# Side-chain requirements of a minibinder for a Rhodopseudomonas LuxR-family regulator

The target is a LuxR-family transcriptional regulator from Rhodopseudomonas, and the sequence used here may represent one domain of the protein. Its binding site is largely helical, with contributions from a strand and from a loop near the N-terminus.

Target sequence: MPIHDSAAVASDLSRPATPAAFAEAAMLSLRPVFGASRAVLSDRQRGRPGEMHFVNWPSWCQAHYCAEVRARDPIRSWLDREASENGVTRLSELLPATRRAALPRETLLADSGAGFVLIMALREQNRIVGALSLVRDAGHGDFDERDRGLALALLPLLEMAYHGVIARGAATVPLFAGNDPLHALTPRERQVAALAAAGHPNKSIARMLDASPWTIKNHMRAVLDKTGTRNRTELSALIGSQRETARPG

The binder is a minibinder of 66 residues arranged in three helices.

Starting sequence: MSEEEARREFEEYYFKRLAKELRKELRAAGYKKRLSDEEIRRLFQLFVKSSLDAFFEGLDRVLRES

Predicted structure:
């Protein structure tokens, strides 16, 4: 019986094109290292909650989180208050002593079988642009100080990889004025344009940028007007033409 | 500045952060070996050119060779 078949599959974190693909690749590589069975990637490209990508969770969990947990999620509060100088925490560190003593029973989404959470804030400069949460099942112990320290050491690699994902998903924006078809866009409009060009629907962009769908619709109208494009297809083509090295011969 | 130059500066920023954080956390974990810049750069390149798994395999090897 082969004993090395699973070890031959390597995850390439430097290549994922989307936050969802990044979350899946990260889970494959980090699972054996941290003993984690599930993950959540929270996109925060604008320093606030965006789209969340649940890896290896029951399908009901995302809706339940949004409806019942998000408003009081201490992880979200930690991310919102902190560009954490440390960048790594555990759910147990974010809970009052009585709730911490009741883990895993008092964990977030406990009905799913989840138990313990290690959170890595992914930063670009001094801004949090994402958060990767690794989850152990309730039948395991909490992440320990060695897990926490290893996560801290890996942060630069994960941040670099995720920054590449954001850049590829958002399309490259030329920096030179005058020849830049995006020059008239505000920073917010540039974000909306990049995400739209990457194929995200307005509802997803709204979640990613923590804005109402109405706000994103208004930004899209402004983007199309300022870029001289008539629709998302033309916008995607315009932004895609700025990426010269991605064309196969 | 060329796109290749920008990419190299981007990667150098993260290499320097990796070197700082990895040394700090290995020392805190009780490892006595202090990794050189050259060793950490080789590990960094394993991640960049291959995978996080390759990085871990390389790290384990370097730490055993202390």
């Amino acid at each position: 019986m082969p004993i090395h078949d699973s070890a031959a599959v390597a995850s390439d974190l430097s290549r994922p094109a989307t936050p969802a693909a990044f979350a899946e690749a990260a889970m494959l590589s980090l699972r054996p290292v941290f003993g984690a069975s599930r993950a959540v990637l929270s996109d925060r490209q604008r320093g606030r909650p965006g789209e969340m990508h649940f890896v290896n969770w029951p399908s009901w969990c995302q809706a339940h989180y949004c409806a019942e947990v998000r408003a009081r999620d201490p992880i979200r509060s930690w991310l919102d208050r902190e560009a954490s100088e440390n960048g790594v925490t555990r759910l147990s560190e974010l809970l009052p002593a009585t709730r911490r003593a009741a883990l895993p029973r008092e964990t977030l989404l406990a009905d799913s079988g989840a138990g313990f959470v290690l959170i890595m804030a992914l930063r670009e400069q001094n801004r949090i642009v994402g958060a990767l949460s690794l989850v152990r099942d309730a039948g395991h112990g909490d992440f320990d100080e060695r897990d926490r320290g290893l996560a801290l050491a890996l942060l630069p690699l994960l941040e670099m990889a995720y920054h590449g994902v954001i850049a590829r998903g958002a399309a490259t924006v030329p920096l030179f004025a005058g020849n830049d078809p995006l020059h008239a866009l505000t920073p917010r409009e540039r974000q909306v344009a990049a995400l739209a060009a990457a194929g995200h629907p307005n509802k997803s962009i709204a979640r990613m940028l923590d804005a109402s769908p109405w706000t994103i619709k208004n930004h899209m109208r402004a983007v199309l007007d300022k870029t001289g494009t008539r629709n998302r297809t033309e916008l995607s083509a315009l932004i895609g033409s700025q990426r010269e090295t991605a064309r196969p011969g | 500045m060329s796109e290749e130059e920008a990419r190299r500066e981007f990667e150098e920023y993260y290499f320097k952060r990796l070197a700082k954080e990895l040394r700090k956390e290995l020392r805190a974990a009780g490892y006595k070996k202090r990794l050189s810049d050259e060793e950490i750069r080789r590990l960094f390149q394993l991640f960049v050119k291959s995978s996080l798994d390759a990085f871990f395999e390389g790290l384990d090897r370097v730490l055993r060779e202390s």

All structures are computed rather than measured, so every effect on binding described here is a prediction. Each variant carries one replacement in the binder and is compared with the running best, which is initially the starting design.

## 1. F56->Y

Binder F56, in helix 3, rests against target L30, V33 and L154. Under the F56->Y variant, interaction with the target is predicted to be strongly disfavoured. No reliable bound arrangement emerges, and F56 stays. Tyrosine adds only a hydroxyl, which is probably costly to bury among aliphatic side chains that cannot hydrogen-bond to it.

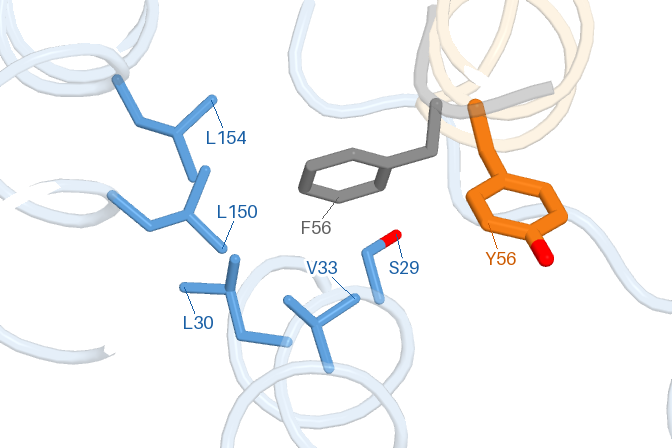
F56->Y overlaid on the earlier design's pose, with the old side chain in gray, the new one in orange and target residues, including L30, V33 and L154, in blue. These views use one predicted model apiece and draw its polar contacts as dashes; some don't hold up in repeat predictions, and the text doesn't count them.

## 2. F55->I

The neighbouring binder residue, F55, contacts target L154 and L157. Versus the running best, the F55->I variant is predicted to be much the weaker binder. Its position on the target is uncertain, and it is set aside. Isoleucine remains hydrophobic, but its shorter, β-branched side chain may fail to span the two leucines as the ring does.

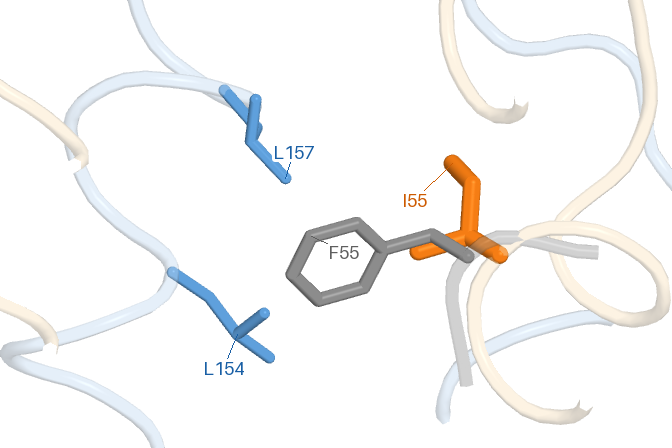
F55->I superimposed on the earlier pose, beside target L154 and L157.

## 3. F55->Y

This replacement hydroxylates the same binder ring that lies against target L154 and L157. With F55->Y, the binder is expected to rank far below the running best. The complex cannot be modelled with confidence, so F55 is retained. Together with the isoleucine result, this suggests that the position needs both the shape of a ring and a wholly nonpolar edge.

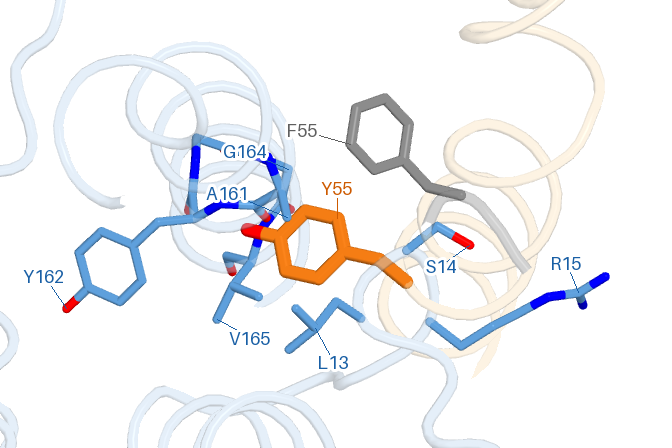
F55->Y overlaid on the earlier pose, with target L13 to R15 and A161 to V165.

## 4. F44->W

In helix 2, binder F44 sits against target L157 and M160. The F44->W variant is predicted to bind less strongly than the running best. Tryptophan reaches the same two residues and gains no new partner. The bulkier indole may fit the available space less well, and the replacement is not kept.

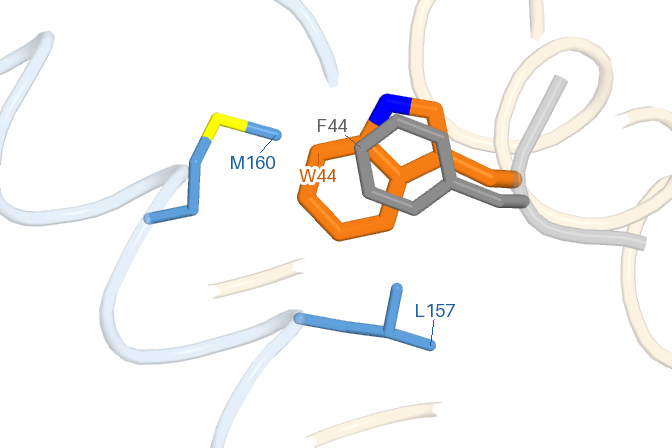
F44->W beside target L157 and M160.

## 5. E21->F

Binder E21, in helix 1, only grazes target L152, A153 and P156. Under the E21->F variant, the modelled interaction is heavily disfavoured. The binder finds no well-defined placement, and E21 remains. Although the nearby target residues are nonpolar, a rigid ring may be too bulky where a flexible glutamate can turn toward solvent.

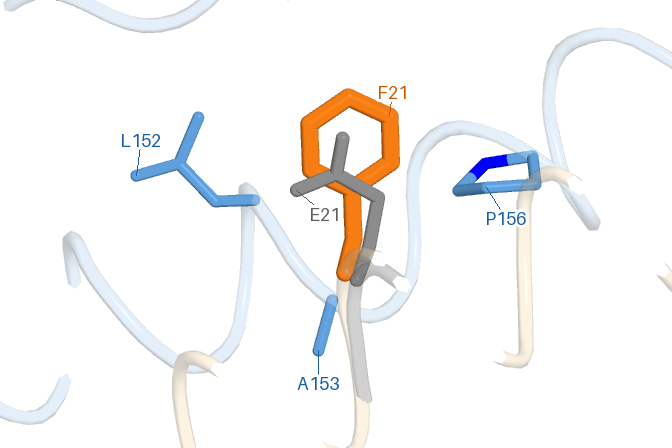
E21->F superimposed on the earlier pose, near target L152, A153 and P156.

## 6. E3->Y

Binder E3 lies near the beginning of helix 1 and has no persistent contact with the target. Versus the running best, the E3->Y variant is computed to be a far weaker binder. It lacks a dependable binding mode and is dropped. The contacts do not explain this result, although glutamate often stabilises a helix N-terminus and might do so here.

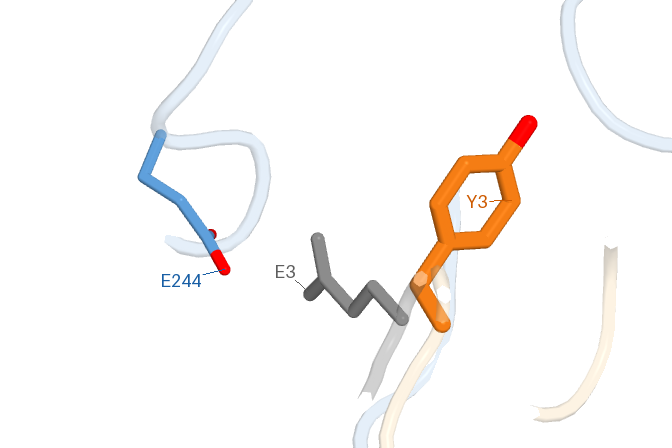
E3->Y overlaid on the earlier pose, with target E244.

## 7. E21->W

Tryptophan now replaces binder E21, at the edge of target L152, A153 and P156. With E21->W, predicted binding ranks far below that of the running best. No convincing complex results, and glutamate is again retained. The two aromatic replacements behave alike, which could reflect either excess bulk or the loss of a useful charged group.

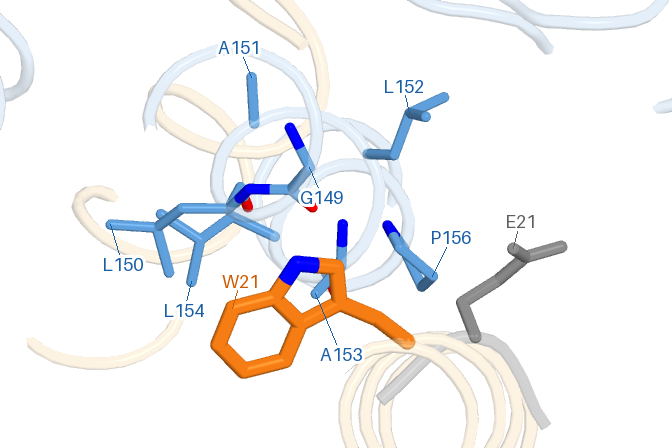
E21->W superimposed on the earlier pose, with target G149 to L154 and P156.

## 8. F44->I

Here an aliphatic side chain replaces binder F44, whose ring covers target L157 and M160. The F44->I variant is expected to bind much less strongly than the running best. Its bound geometry is unresolved, and F44 stays. Since tryptophan costs less than isoleucine, the position probably favours an aromatic face, with phenylalanine the better size.

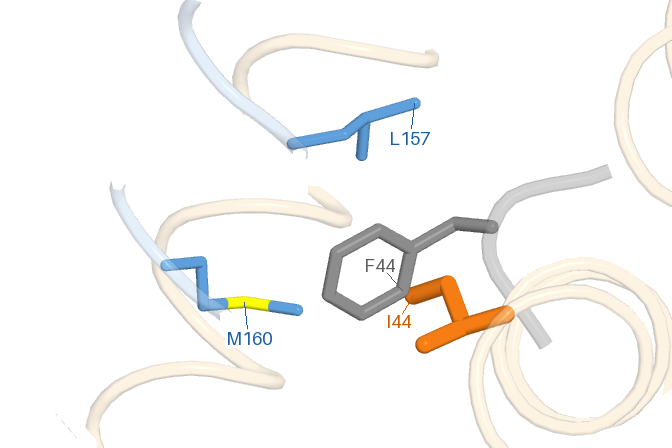
F44->I beside target L157 and M160.

## 9. S50->A

Binder S50, in helix 2, makes only marginal contact with target D12. Under the S50->A variant, interaction with the target is predicted to be sharply disfavoured. The binder cannot be placed reliably, and serine is kept. The lost hydroxyl may have a local role, but so slight a contact does not account for so large an effect.

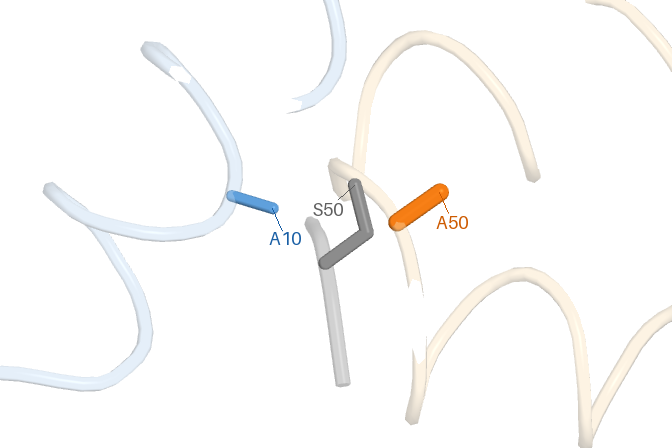
S50->A shown with target A10.

## 10. L22->V

Binder L22, in helix 1, lightly brushes target A153. Versus the running best, the L22->V variant is modelled as by far the weaker binder. It has no clear orientation on the target and is discarded. Valine is shorter and less suited to helices than leucine, so the cause may lie in the binder's own fold.

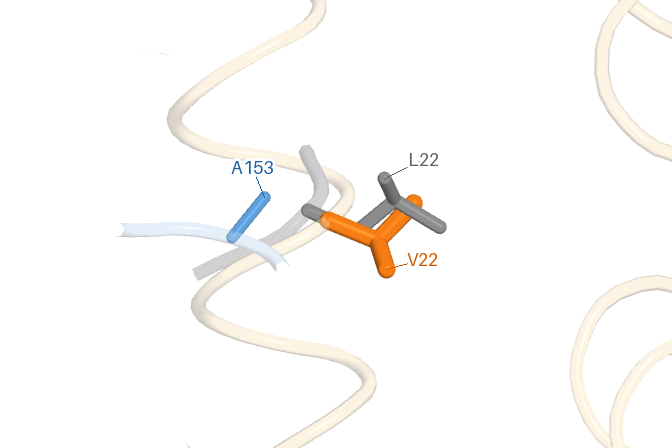
L22->V overlaid on the earlier pose, near target A153.

## 11. A29->M

Further along helix 1, binder A29 forms no lasting contact with the target. With A29->M, the binder is predicted to rank above the running best. The methionine lies against target G149 and L150. Its long, flexible side chain probably bridges a gap that alanine cannot, covering the leucine and the surface left open by glycine. This variant becomes the running best, and M29 is carried forward.

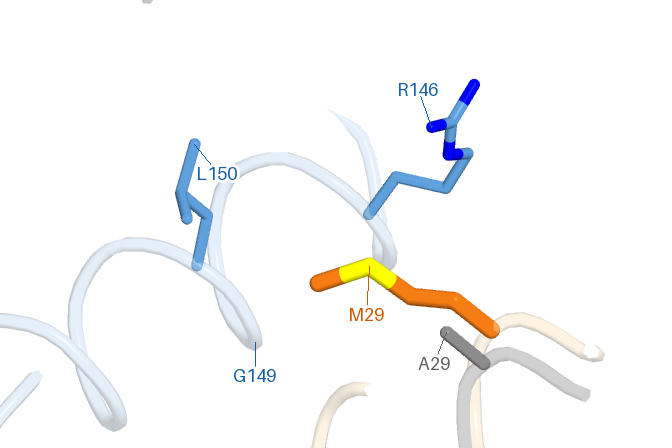
A29->M beside target R146, G149 and L150.

## 12. F56->Y in the M29 background

Binder F56, which contacts target L30, V33 and L154, is replaced by tyrosine with M29 now present. The F56->Y variant is predicted to bind far less strongly than the running best. As before, no trustworthy complex is obtained, and F56 stays. The added helix 1 contact apparently cannot offset a hydroxyl in this nonpolar patch.

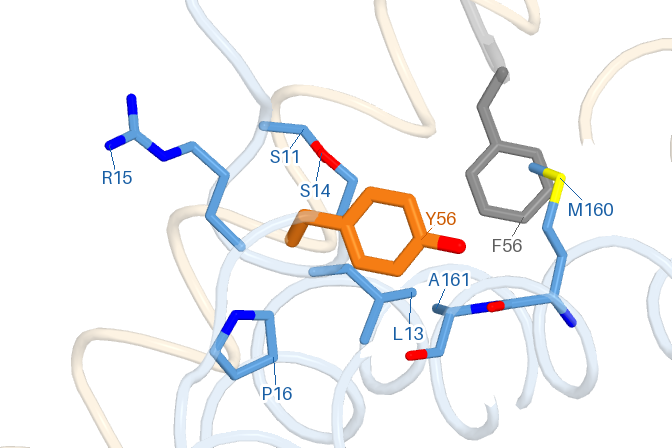
F56->Y superimposed on the earlier pose, with target residues including L13, S14, M160 and A161.

## 13. Y31->D

Binder Y31, in the loop after helix 1, makes glancing contact with target R146. Under the Y31->D variant, the computed interaction is greatly disfavoured. The binding mode becomes uncertain, and Y31 is retained. Aspartate could in principle pair with arginine, but it may be too short to reach, or the loop may depend on the ring for support.

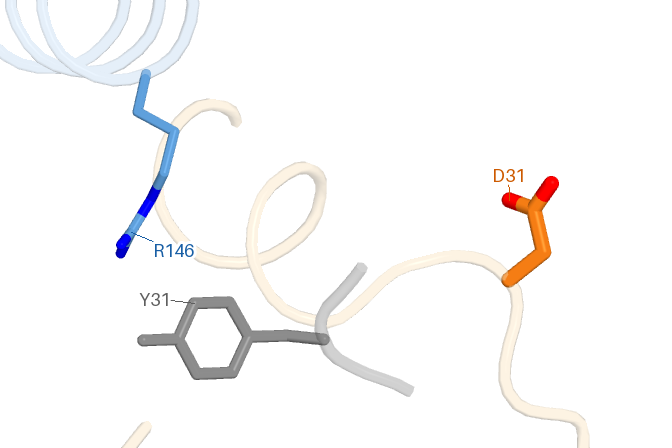
Y31->D overlaid on the earlier pose, with target R146.

## 14. Y14->K

Binder Y14, in helix 1, lies across target P156, E159 and M160. Versus the running best, the Y14->K variant is expected to be a much weaker binder. It adopts no reliable position and is not kept. Any attraction between lysine and target E159 probably fails to compensate for the loss of a broad ring over the proline and methionine.

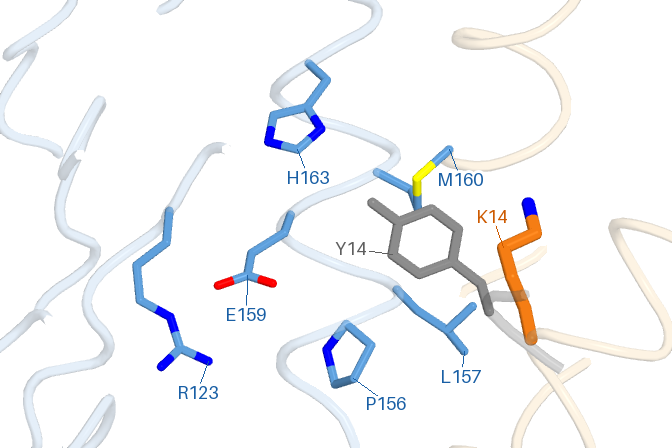
Y14->K among target residues including P156, E159, M160 and H163.

## 15. F47->T

Binder F47, in helix 2, bridges target L13 in the loop and L157 and M160 on the helical surface. With F47->T, modelled binding ranks far below that of the running best. No secure placement is found, so F47 remains. Small, polar threonine presumably leaves the space between these hydrophobic residues unfilled.

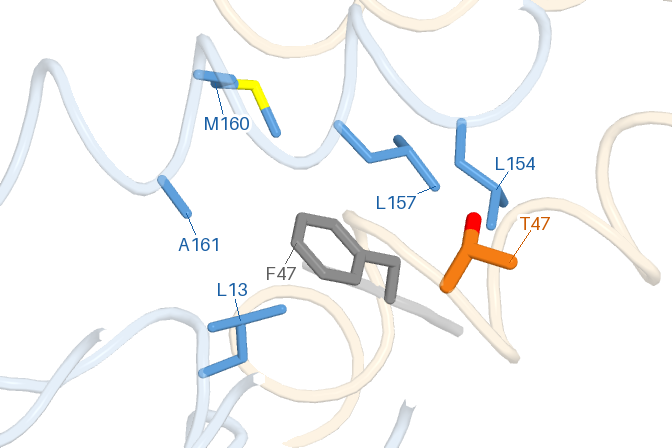
F47->T superimposed on the earlier pose, with target residues including L13, L157 and M160.

## 16. E25->Q

Binder E25, in helix 1, rests on target G149, L152 and A153. The E25->Q variant is predicted to bind more strongly than the running best. Glutamine keeps the same partners, while binder E21, one helical turn away, now settles against target L152. A neutral amide is probably easier than a carboxylate to hold against this uncharged surface, which may let the helix sit more snugly. Q25 joins M29 in the running best.

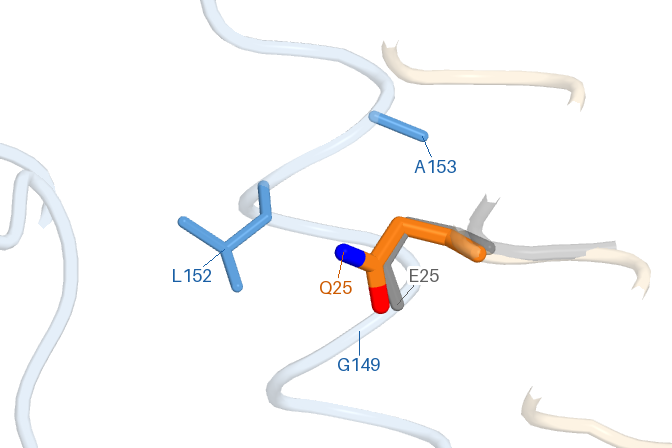
E25->Q beside target G149, L152 and A153.

## 17. S50->Y

In the running best, binder S50 skims target D12 and L13. Under the S50->Y variant, interaction with the target is predicted to be essentially unaffected. Tyrosine reaches target V9 without a net benefit, so serine stays. Both tolerated residues carry a hydroxyl that alanine lacks, but the contacts establish no role for it, and alanine was assessed in a different background.

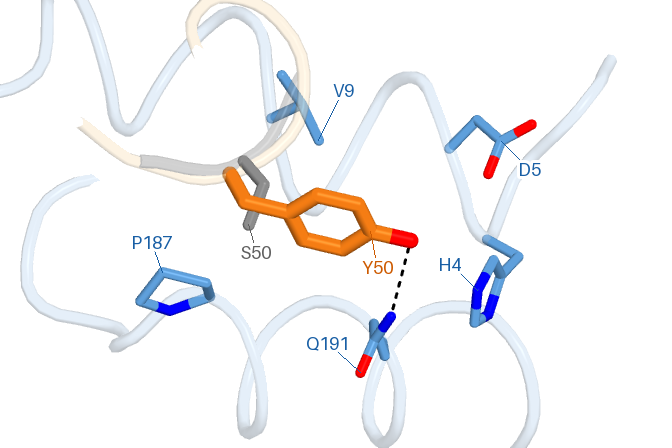
S50->Y with the old binder overlaid on the new pose, showing target residues including H4, D5 and V9.

## The resulting design and the preferences of the site

The best design overall combines A29->M and E25->Q and is predicted to bind far better than the starting design, with a confidently modelled interface.

Final sequence: MSEEEARREFEEYYFKRLAKELRKQLRAMGYKKRLSDEEIRRLFQLFVKSSLDAFFEGLDRVLRES

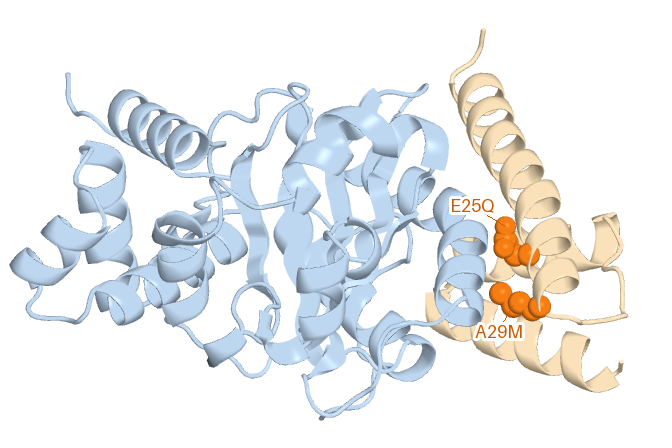
The final complex, with the target in pale blue, the binder in pale orange and the side chains that differ from the start as orange spheres.

The predictions favour an interface built around phenylalanine. Binder F44 and F47 cover target L157 and M160, F55 meets L154 and L157, and F56 lies among L30, V33 and L154. Alongside them, binder L52 contacts target S29 and L30, and binder D53 hydrogen-bonds to S29.

Along helix 1, the favoured design places aromatic F10 and Y14 against target M160, with Y14 also hydrogen-bonding to target H163. Binder L18 contacts target L157, and binder R17 forms a salt bridge with target E159, despite lying near the like charge of target R123. The roles of binder F10, R17, L18, L52 and D53 rest on modelled contacts alone, since none is varied.

Over target G149 to A153, the predictions prefer a neutral amide at binder position 25 and a long, flexible nonpolar side chain at position 29. In the final model, binder Y31 and the backbone of M29 both hydrogen-bond to target R146.

The predictions argue against hydroxylating binder F55 or F56, shrinking F44, F47 or F55, enlarging F44, and exchanging Y14 or Y31 for a residue of seemingly complementary charge. They also disfavour aromatic residues at binder positions 3 and 21, valine at 22 and alanine at 50, so a position with little target contact is not necessarily free to change.